The target is a bacterial ABM domain-containing protein. Its binding site spans several helices and neighbouring strands, with aromatic and aliphatic side chains lying among charged ones.

Target sequence: MIAVLFEAEAVPAAQQRYLALAAELSSGLAELPGFIQIERFQSLSTPGKILSLSWWEDESAVKNWRENREHQSAQEEGKSHIFSHYRIRVAQVMRDYSGPEGRHHV

The starting design is a helical minibinder of 88 residues: SKTDQELEDEAFYNVGKYLADAKSPEEFEDGYKKAVAWFGRFAKKYGPPARGVAALLFELISPLNDAVQKDGNLKLAKRIARKMMEPQ

Predicted structure:
């Protein structure tokens, strides 16, 4: 299972407008192959920061969903370490636990 | 000088305009590529405040374009693009 973590900072007004439009879009994404879920969060400790978190079955599903080439362009600009306003991470889930009965895989 | 609200309005409107009139998935993808290129110019012109707005819009329109290309869901995509052009 793959997590895609998108982080960005913007003024509060832009965040609210973005969140409203993103909620409408999310209703249209449910049928994508290998897509599990997406949810967007606002940071409590850093006002103006958003996390968009999406879950995918595997890396093939992520590649099919997002054009990594646009990502590569943004990542090259981020090499200057000035892009605190925009970051994407793609992560492999190593362990998955749930409650209330929570399975513990040690 | 531009306020944060004026930067936001400019960004949402211009990006929505690239997408709203697409008549096919191919035209929508062409508009999407133009919007992404526009982000670079907008962010360069106005600096850090514009980069944040551009980042949010990129995250919004990327999955929108994916939905159009995979499912042909042009109706949803154009509705969202037109809402981006509406003033707050």
């Amino acid at each position: 299972m793959i997590a895609v973590l998108f982080e960005a900072e913007a003024v509060p007004a832009a965040q609210q407008r973005y969140l409203a439009l993103a909620a409408e879009l999310s209703s249209g994404l449910a049928e994508l192959p290998g897509f599990i879920q997406i949810e967007r969060f606002q940071s409590l400790s850093t006002p103006g920061k958003i996390l968009s978190l999406s879950w995918w079955e595997d890396e093939s599903a992520v590649k099919n969903w997002r054009e990594n080439r646009e990502h590569q362009s943004a990542q090259e600009e981020g090499k200057s370490h000035i892009f605190s306003h925009y970051r994407i991470r793609v992560a492999q889930v190593m362990r998955d636990y749930s409650g209330p009965e929570g399975r513990h895989h040690v | 000088s531009k306020t944060d609200q004026e930067l936001e309005d400019e960004a949402f409107y211009n990006v929505g305009k690239y997408l709203a009139d697409a008549k096919s998935p191919e035209e929508f993808e062409d508009g999407y590529k133009k919007a992404v290129a526009w982000f670079g110019r907008f962010a360069k012109k106005y600096g850090p405040p514009a980069r944040g707005v551009a980042a949010l819009l990129f995250e919004l329109i990327s999955p929108l374009n994916d939905a159009v290309q995979k499912d042909g869901n042009l109706k949803l995509a154009k509705r969202i693009a037109r809402k981006m052009m509406e003033p707050q």

All structures and effects on binding here are computed, not measured, and may be mistaken. Each candidate is compared with the reference, the best design so far, which at first is the starting design. Substitutions and numbered helices always belong to the binder.

## Positions 59 and 83

What do p.Glu59Tyr and p.Lys83Val do together? The candidate is predicted to bind far more weakly. In helix 3, Glu59 hydrogen-bonds to target Tyr18 and Ser52 and pairs with target Arg40; in helix 4, Lys83 pairs with target Glu24. Both charges disappear, but the complex cannot be modelled reliably, and neither substitution can be blamed alone.

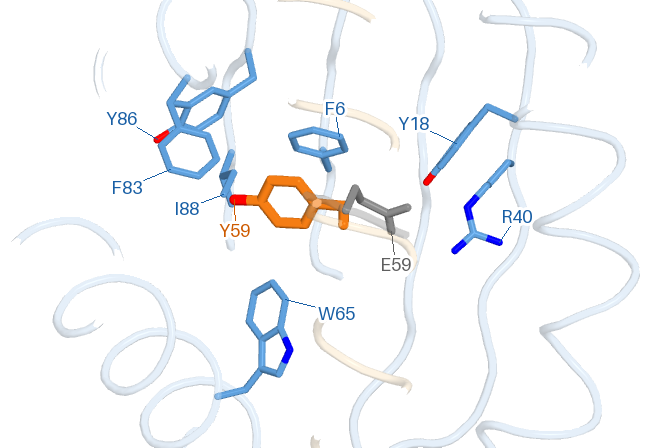
The p.Glu59Tyr site, with the old side chain gray, the new one orange, and target residues including Phe6, Tyr18 and Arg40 blue. Dashes in these pictures mark polar contacts in a single prediction; the text counts only contacts that most of the models share.

## Positions 59 and 60

How does p.Glu59Trp fare with p.Leu60Val? This is a poorer predicted binder. Tryptophan cannot reproduce glutamate's salt bridge, and valine may fall short of target Tyr18, Leu21 and Ala22, which binder Leu60 touches. Both explanations are tentative, since the binder's placement is uncertain.

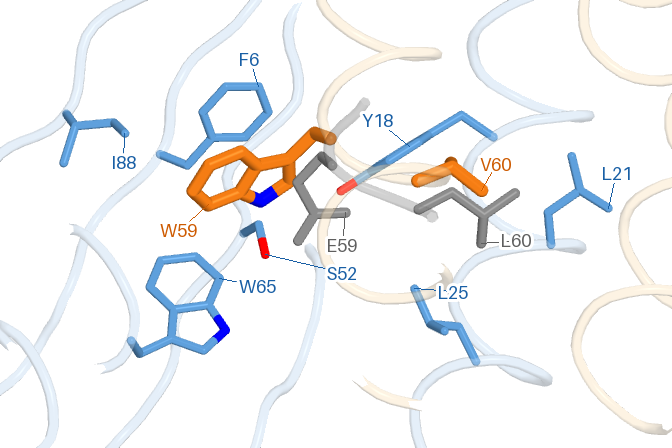
Substitutions p.Glu59Trp and p.Leu60Val near target Phe6, Tyr18 and Leu21.

## Position 80

What follows from p.Ile80Phe in helix 4? Predicted affinity is essentially unchanged. Isoleucine rests against target Glu24 and Leu25, while phenylalanine meets target Leu21 and Leu25. Either large hydrophobic side chain seems to suit this patch, and the reference stays.

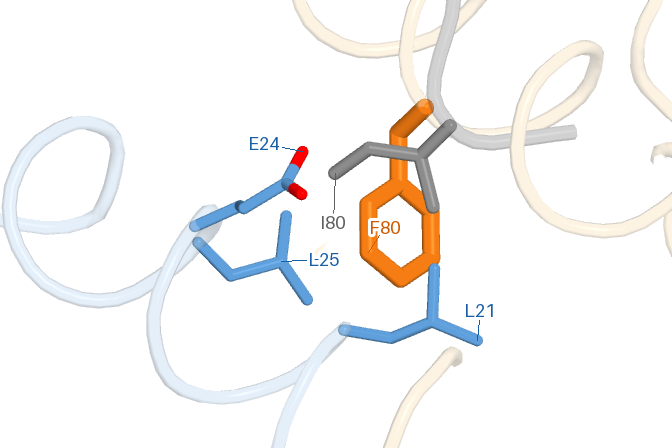
Target Leu21, Glu24 and Leu25 around p.Ile80Phe.

## Position 70

Does p.Lys70Ile in helix 3 matter? It is expected to leave affinity about the same, and is not kept. Isoleucine retains lysine's contact with target Leu32 and adds target Pro33, but this extra nonpolar contact brings no evident benefit.

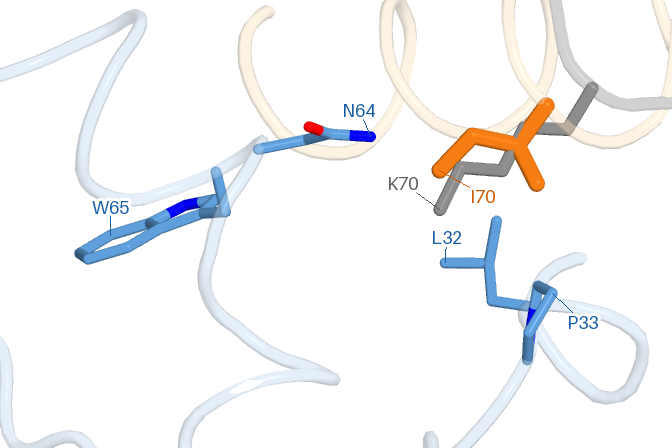
Substitution p.Lys70Ile beside target Leu32 and Pro33.

## Positions 52 and 88

What happens with p.Gly52Thr and p.Gln88Asp? The result is a predicted loss. Gly52 in helix 3 just grazes target Glu9, Ala10 and His85, so threonine may crowd them. The binder's terminal Gln88 lies against target Arg17. Without a dependable model of the new complex, the cause remains open.

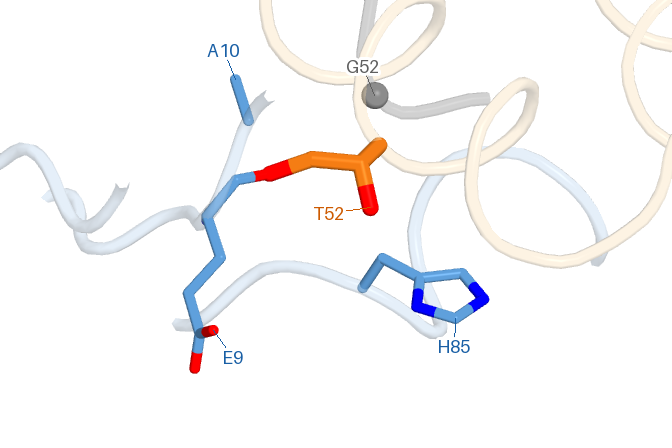
Target Glu9, Ala10 and His85 around p.Gly52Thr.

## Position 83

What is the effect of p.Lys83Arg? The candidate is predicted to bind more tightly and becomes the reference. Arginine preserves the salt bridge to target Glu24, while its packing shifts from that residue to target Leu21. Its longer side chain plausibly serves both the charge and the hydrophobic patch. Elsewhere, binder Phe12 gains contact with target Tyr18.

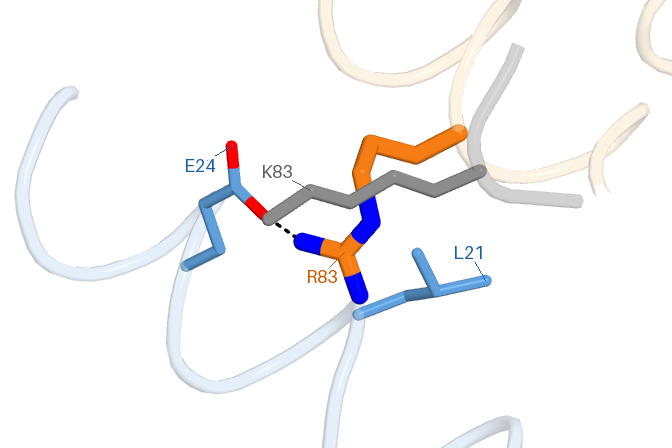
Substitution p.Lys83Arg with target Leu21 and Glu24.

## Position 51

How does helix 3 respond to p.Arg51Phe? The substitution is expected to reduce affinity. Arginine touches target His81, Ile82 and His85 and hydrogen-bonds to the His81 backbone. Phenylalanine keeps only the histidine contacts and has no side-chain donor, which may explain the loss.

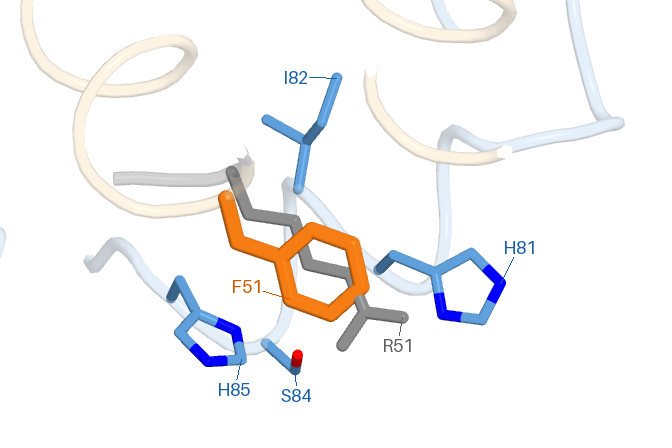
Target His81, Ile82 and His85 near p.Arg51Phe.

## Position 64

What comes of p.Leu64Met in helix 3? Weaker binding is predicted. Both side chains touch target Leu25, so the local contact explains little. The cost may be indirect, as binder Glu59 loses its hydrogen bond to target Tyr18 and its salt bridge to target Arg40.

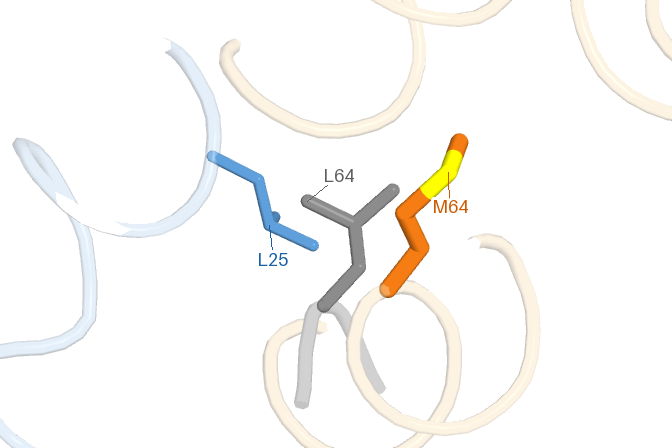
Substitution p.Leu64Met beside target Leu25.

## Position 63

Does p.Pro63Asp in helix 3 change anything? Predicted binding stays about level, so the reference stands. Aspartate keeps proline's contact with target Leu25 and forms salt bridges with target Arg40 and Arg69. The cost of stripping water from these charges may offset their attraction.

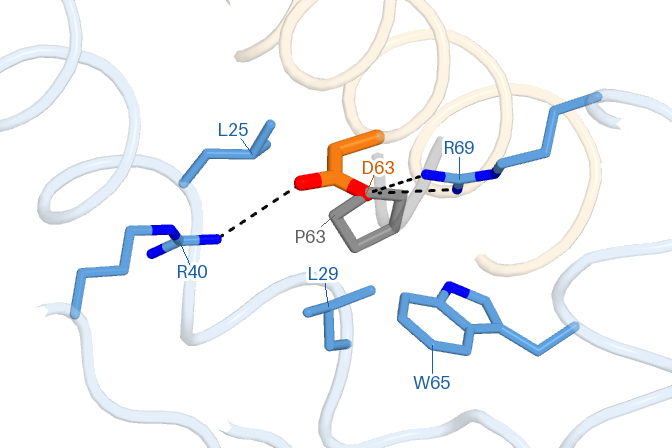
Target Leu25, Arg40 and Arg69 around p.Pro63Asp.

## Position 40

What does p.Gly40Tyr do in helix 2? It makes a poorer predicted binder. Glycine only skims target Ile82 and Phe83, whereas tyrosine settles against Ile82. Binder Ser62 and Lys70 lose contacts elsewhere, suggesting that accommodating the ring shifts the interface.

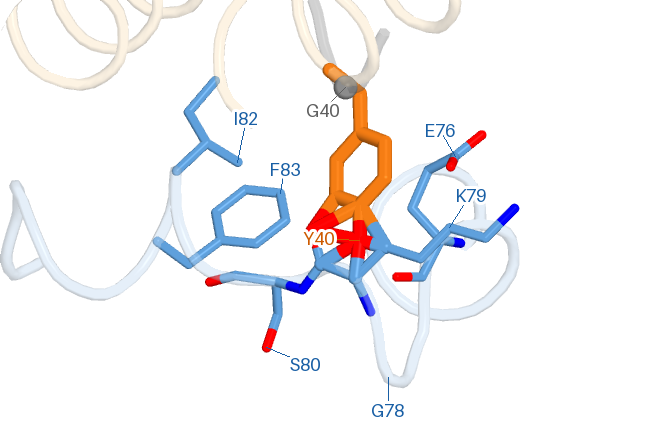
Substitution p.Gly40Tyr near target Ile82 and Phe83.

## Position 80 again

How does p.Ile80Ala compare? It brings a predicted loss. Isoleucine in this reference lies against target Glu24, and alanine touches target Leu25 instead. Since phenylalanine is tolerated here, the position probably needs more hydrophobic bulk than a methyl group offers.

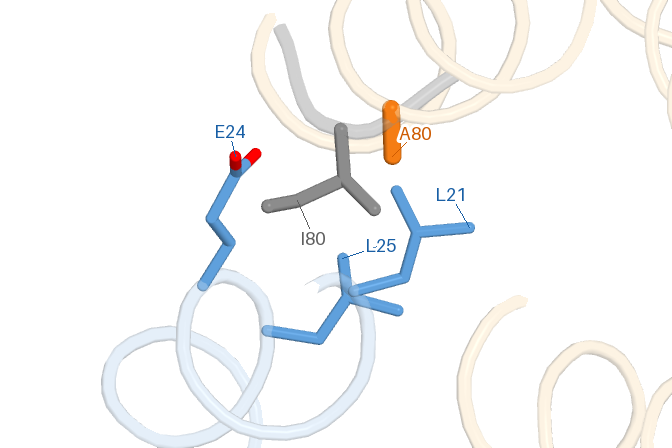
Target Leu21, Glu24 and Leu25 beside p.Ile80Ala.

## Positions 55 and 65

What results from p.Ala55Gly with p.Asn65Asp, both in helix 3? The pair is expected to reduce affinity sharply. Alanine's contact with target Tyr86 disappears, and glycine scarcely reaches target Phe6. Binder position 65 has no lasting target contact in either form. Lost packing and a more flexible helix are plausible causes, though neither substitution is tested alone.

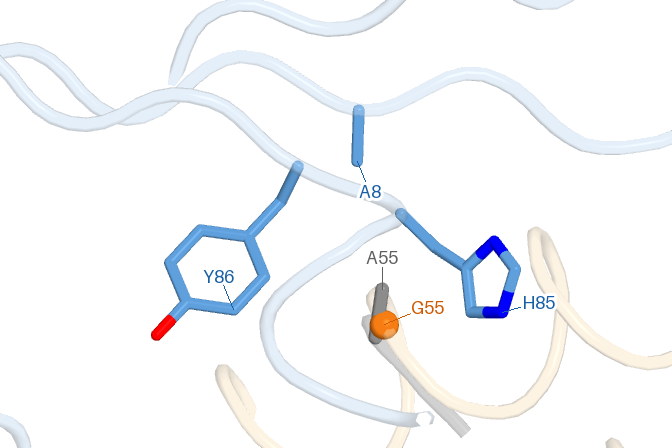
Substitution p.Ala55Gly with target Ala8, His85 and Tyr86.

## Position 60

What does p.Leu60Phe bring? Predicted binding is much weaker. The ring retains leucine's contacts with target Tyr18, Leu21 and Ala22 and adds Leu25, but binder Glu59 loses its hold on target Tyr18 and Arg40. The larger side chain appears to gain contact at its neighbour's expense.

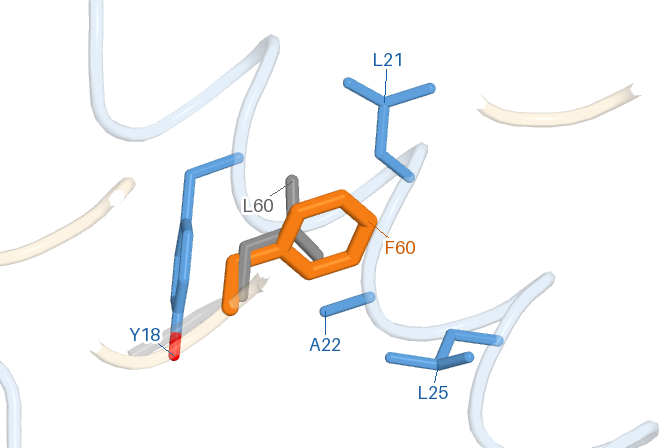
Target Tyr18, Leu21, Ala22 and Leu25 around p.Leu60Phe.

## Positions 51 and 56

How do p.Arg51Pro and p.Leu56Phe fare in helix 3? The candidate is predicted to bind more weakly. Proline touches only target His85, giving up arginine's hydrogen bond. Phenylalanine keeps leucine's target partners, Ala10, Gln15, Tyr18 and Ile50, and adds Ala8, Glu9 and Ala14. Either the missing bond or crowding by the ring could be responsible.

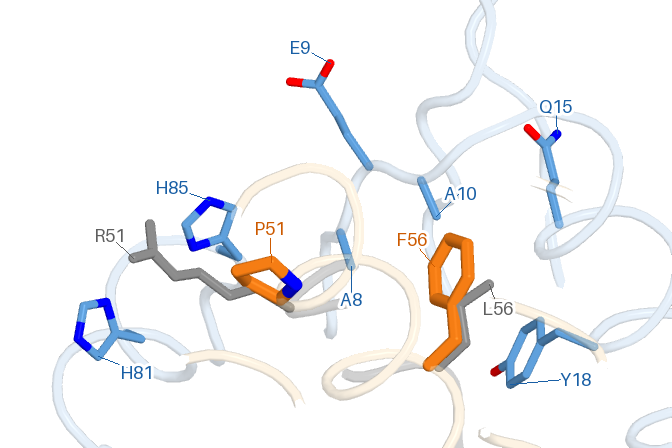
Substitutions p.Arg51Pro and p.Leu56Phe near target Ala10, Tyr18 and His85.

## Position 79

What happens with p.Arg79Leu in helix 4? A large predicted loss follows. Arginine forms a salt bridge with target Glu24, which leucine cannot supply. That pairing probably matters, although the new complex is too uncertain for its contacts to be read.

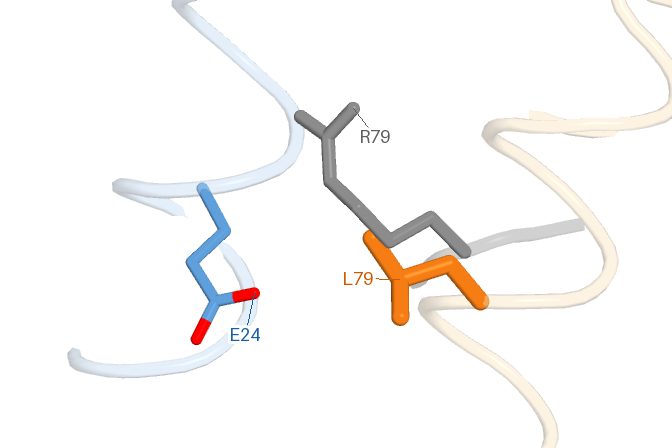
Substitution p.Arg79Leu beside target Glu24.

## Positions 8 and 63

What if p.Glu8Val accompanies p.Pro63Asp? This is a better predicted binder, and both substitutions enter the reference. In helix 1, Glu8 touches target Ala14 and Arg17, while valine meets target Ala13 and Ala14, a suitably nonpolar surface. Binder Asp63 trades proline's contact with target Leu25 for salt bridges to target Arg40 and Arg69. Because p.Pro63Asp alone is neutral, the gain likely comes from valine or from the combination.

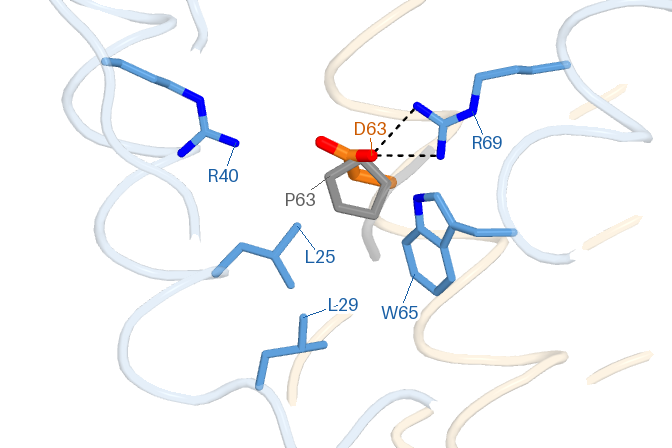
Substitution p.Pro63Asp among target Arg40, Trp65 and Arg69.

## Position 59

What is the effect of p.Glu59Pro? It is expected to reduce affinity greatly. In this reference, glutamate lies against target Phe6 and Tyr18 and pairs with target Arg66 and Arg69. Proline manages only the Phe6 contact and a backbone hydrogen bond to Arg69. Losing the charge is probably costly, and proline may also distort helix 3.

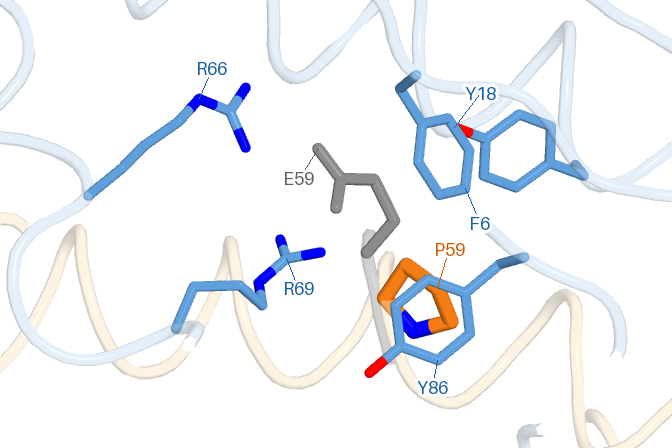
Target Phe6, Tyr18, Arg66 and Arg69 around p.Glu59Pro.

## Positions 12 and 79

How does p.Phe12Tyr combine with p.Arg79Asn? Together they give a predicted loss. In helix 1, tyrosine keeps phenylalanine's contacts with target Arg17 and Leu21 and adds hydrogen bonds to the target backbone at Ala14 and Tyr18. Binder Asn79 loses the salt bridge to target Glu24. That echoes p.Arg79Leu, but tyrosine's share is unknown.

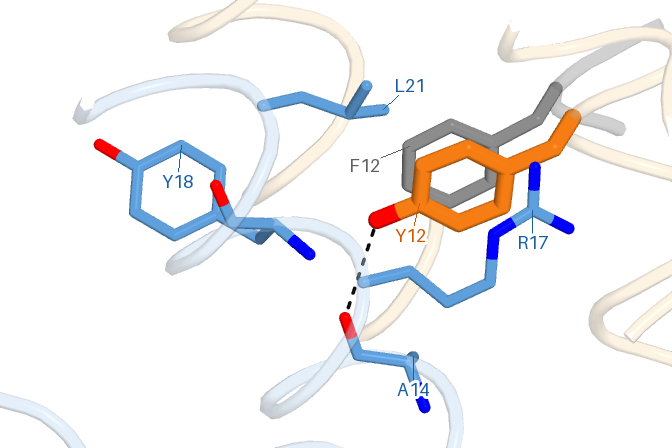
Substitution p.Phe12Tyr with target Ala14, Arg17, Tyr18 and Leu21.

## Position 66

What follows from p.Asp66Ser in helix 3? It is expected to enhance affinity and is carried forward. Aspartate touches target Trp65 and pairs with target Arg69. Serine gives up that pairing but stays against Trp65 and hydrogen-bonds to its backbone. Binder Lys70 gains contact with target Glu67, while binder Asp63 loses its salt bridges. A small, neutral hydroxyl may fit this spot better than a carboxylate.

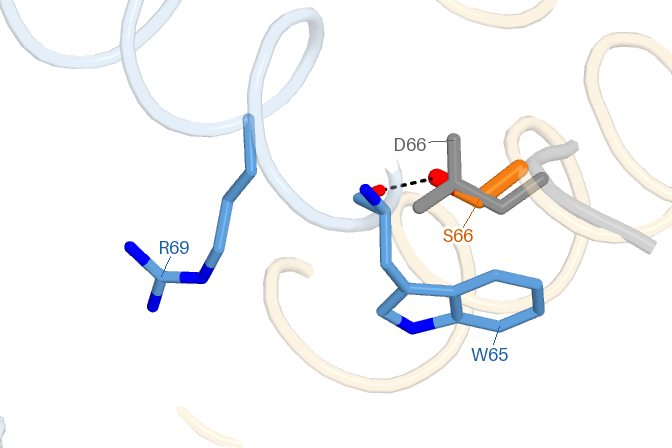
Target Trp65 and Arg69 beside p.Asp66Ser.

## The resulting design

The best candidate overall carries p.Glu8Val, p.Pro63Asp, p.Asp66Ser and p.Lys83Arg. It is predicted to bind far more tightly than the starting design, with a confidently modelled interface.

Its sequence: SKTDQELVDEAFYNVGKYLADAKSPEEFEDGYKKAVAWFGRFAKKYGPPARGVAALLFELISDLNSAVQKDGNLKLAKRIARRMMEPQ

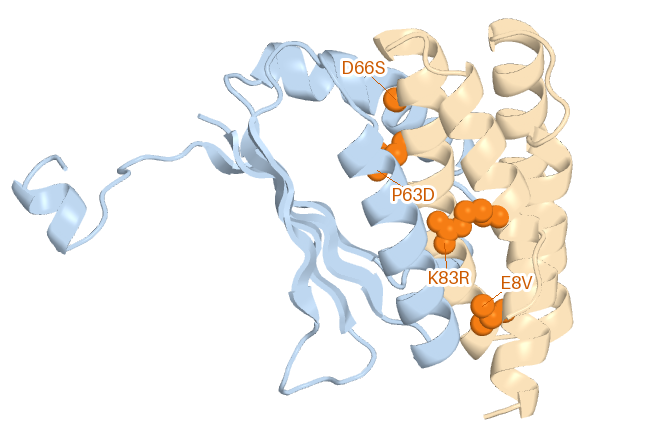
The whole complex, with the target pale blue, the binder pale orange, and side chains that differ from the start as orange spheres.

## What the target wants

The predictions favor a binder whose helix 3 carries the centre of the interface: Glu59 between the target's aromatic rings and arginines, Arg51 near target His81, and leucines at 60 and 64 along the hydrophobic stretch from target Tyr18 to Leu25. Keeping binder Gly52, Ala55 and Leu56 looks prudent, though that evidence comes from paired substitutions. Near target Trp65, they favor serine at binder position 66 and tolerate aspartate at 63.

In helix 4, they favor arginines at 79 and 83 facing target Glu24, with a large hydrophobic side chain at 80. In helix 1, Val8 suits target Ala13 and Ala14, at least alongside binder Asp63.

The predictions argue against removing the binder's charges at 51, 59 or 79, introducing aromatic rings at 40 or 60, placing methionine at 64, or shrinking 80 to alanine. Added contacts alone do not ensure a predicted gain, so each should be weighed against what it displaces.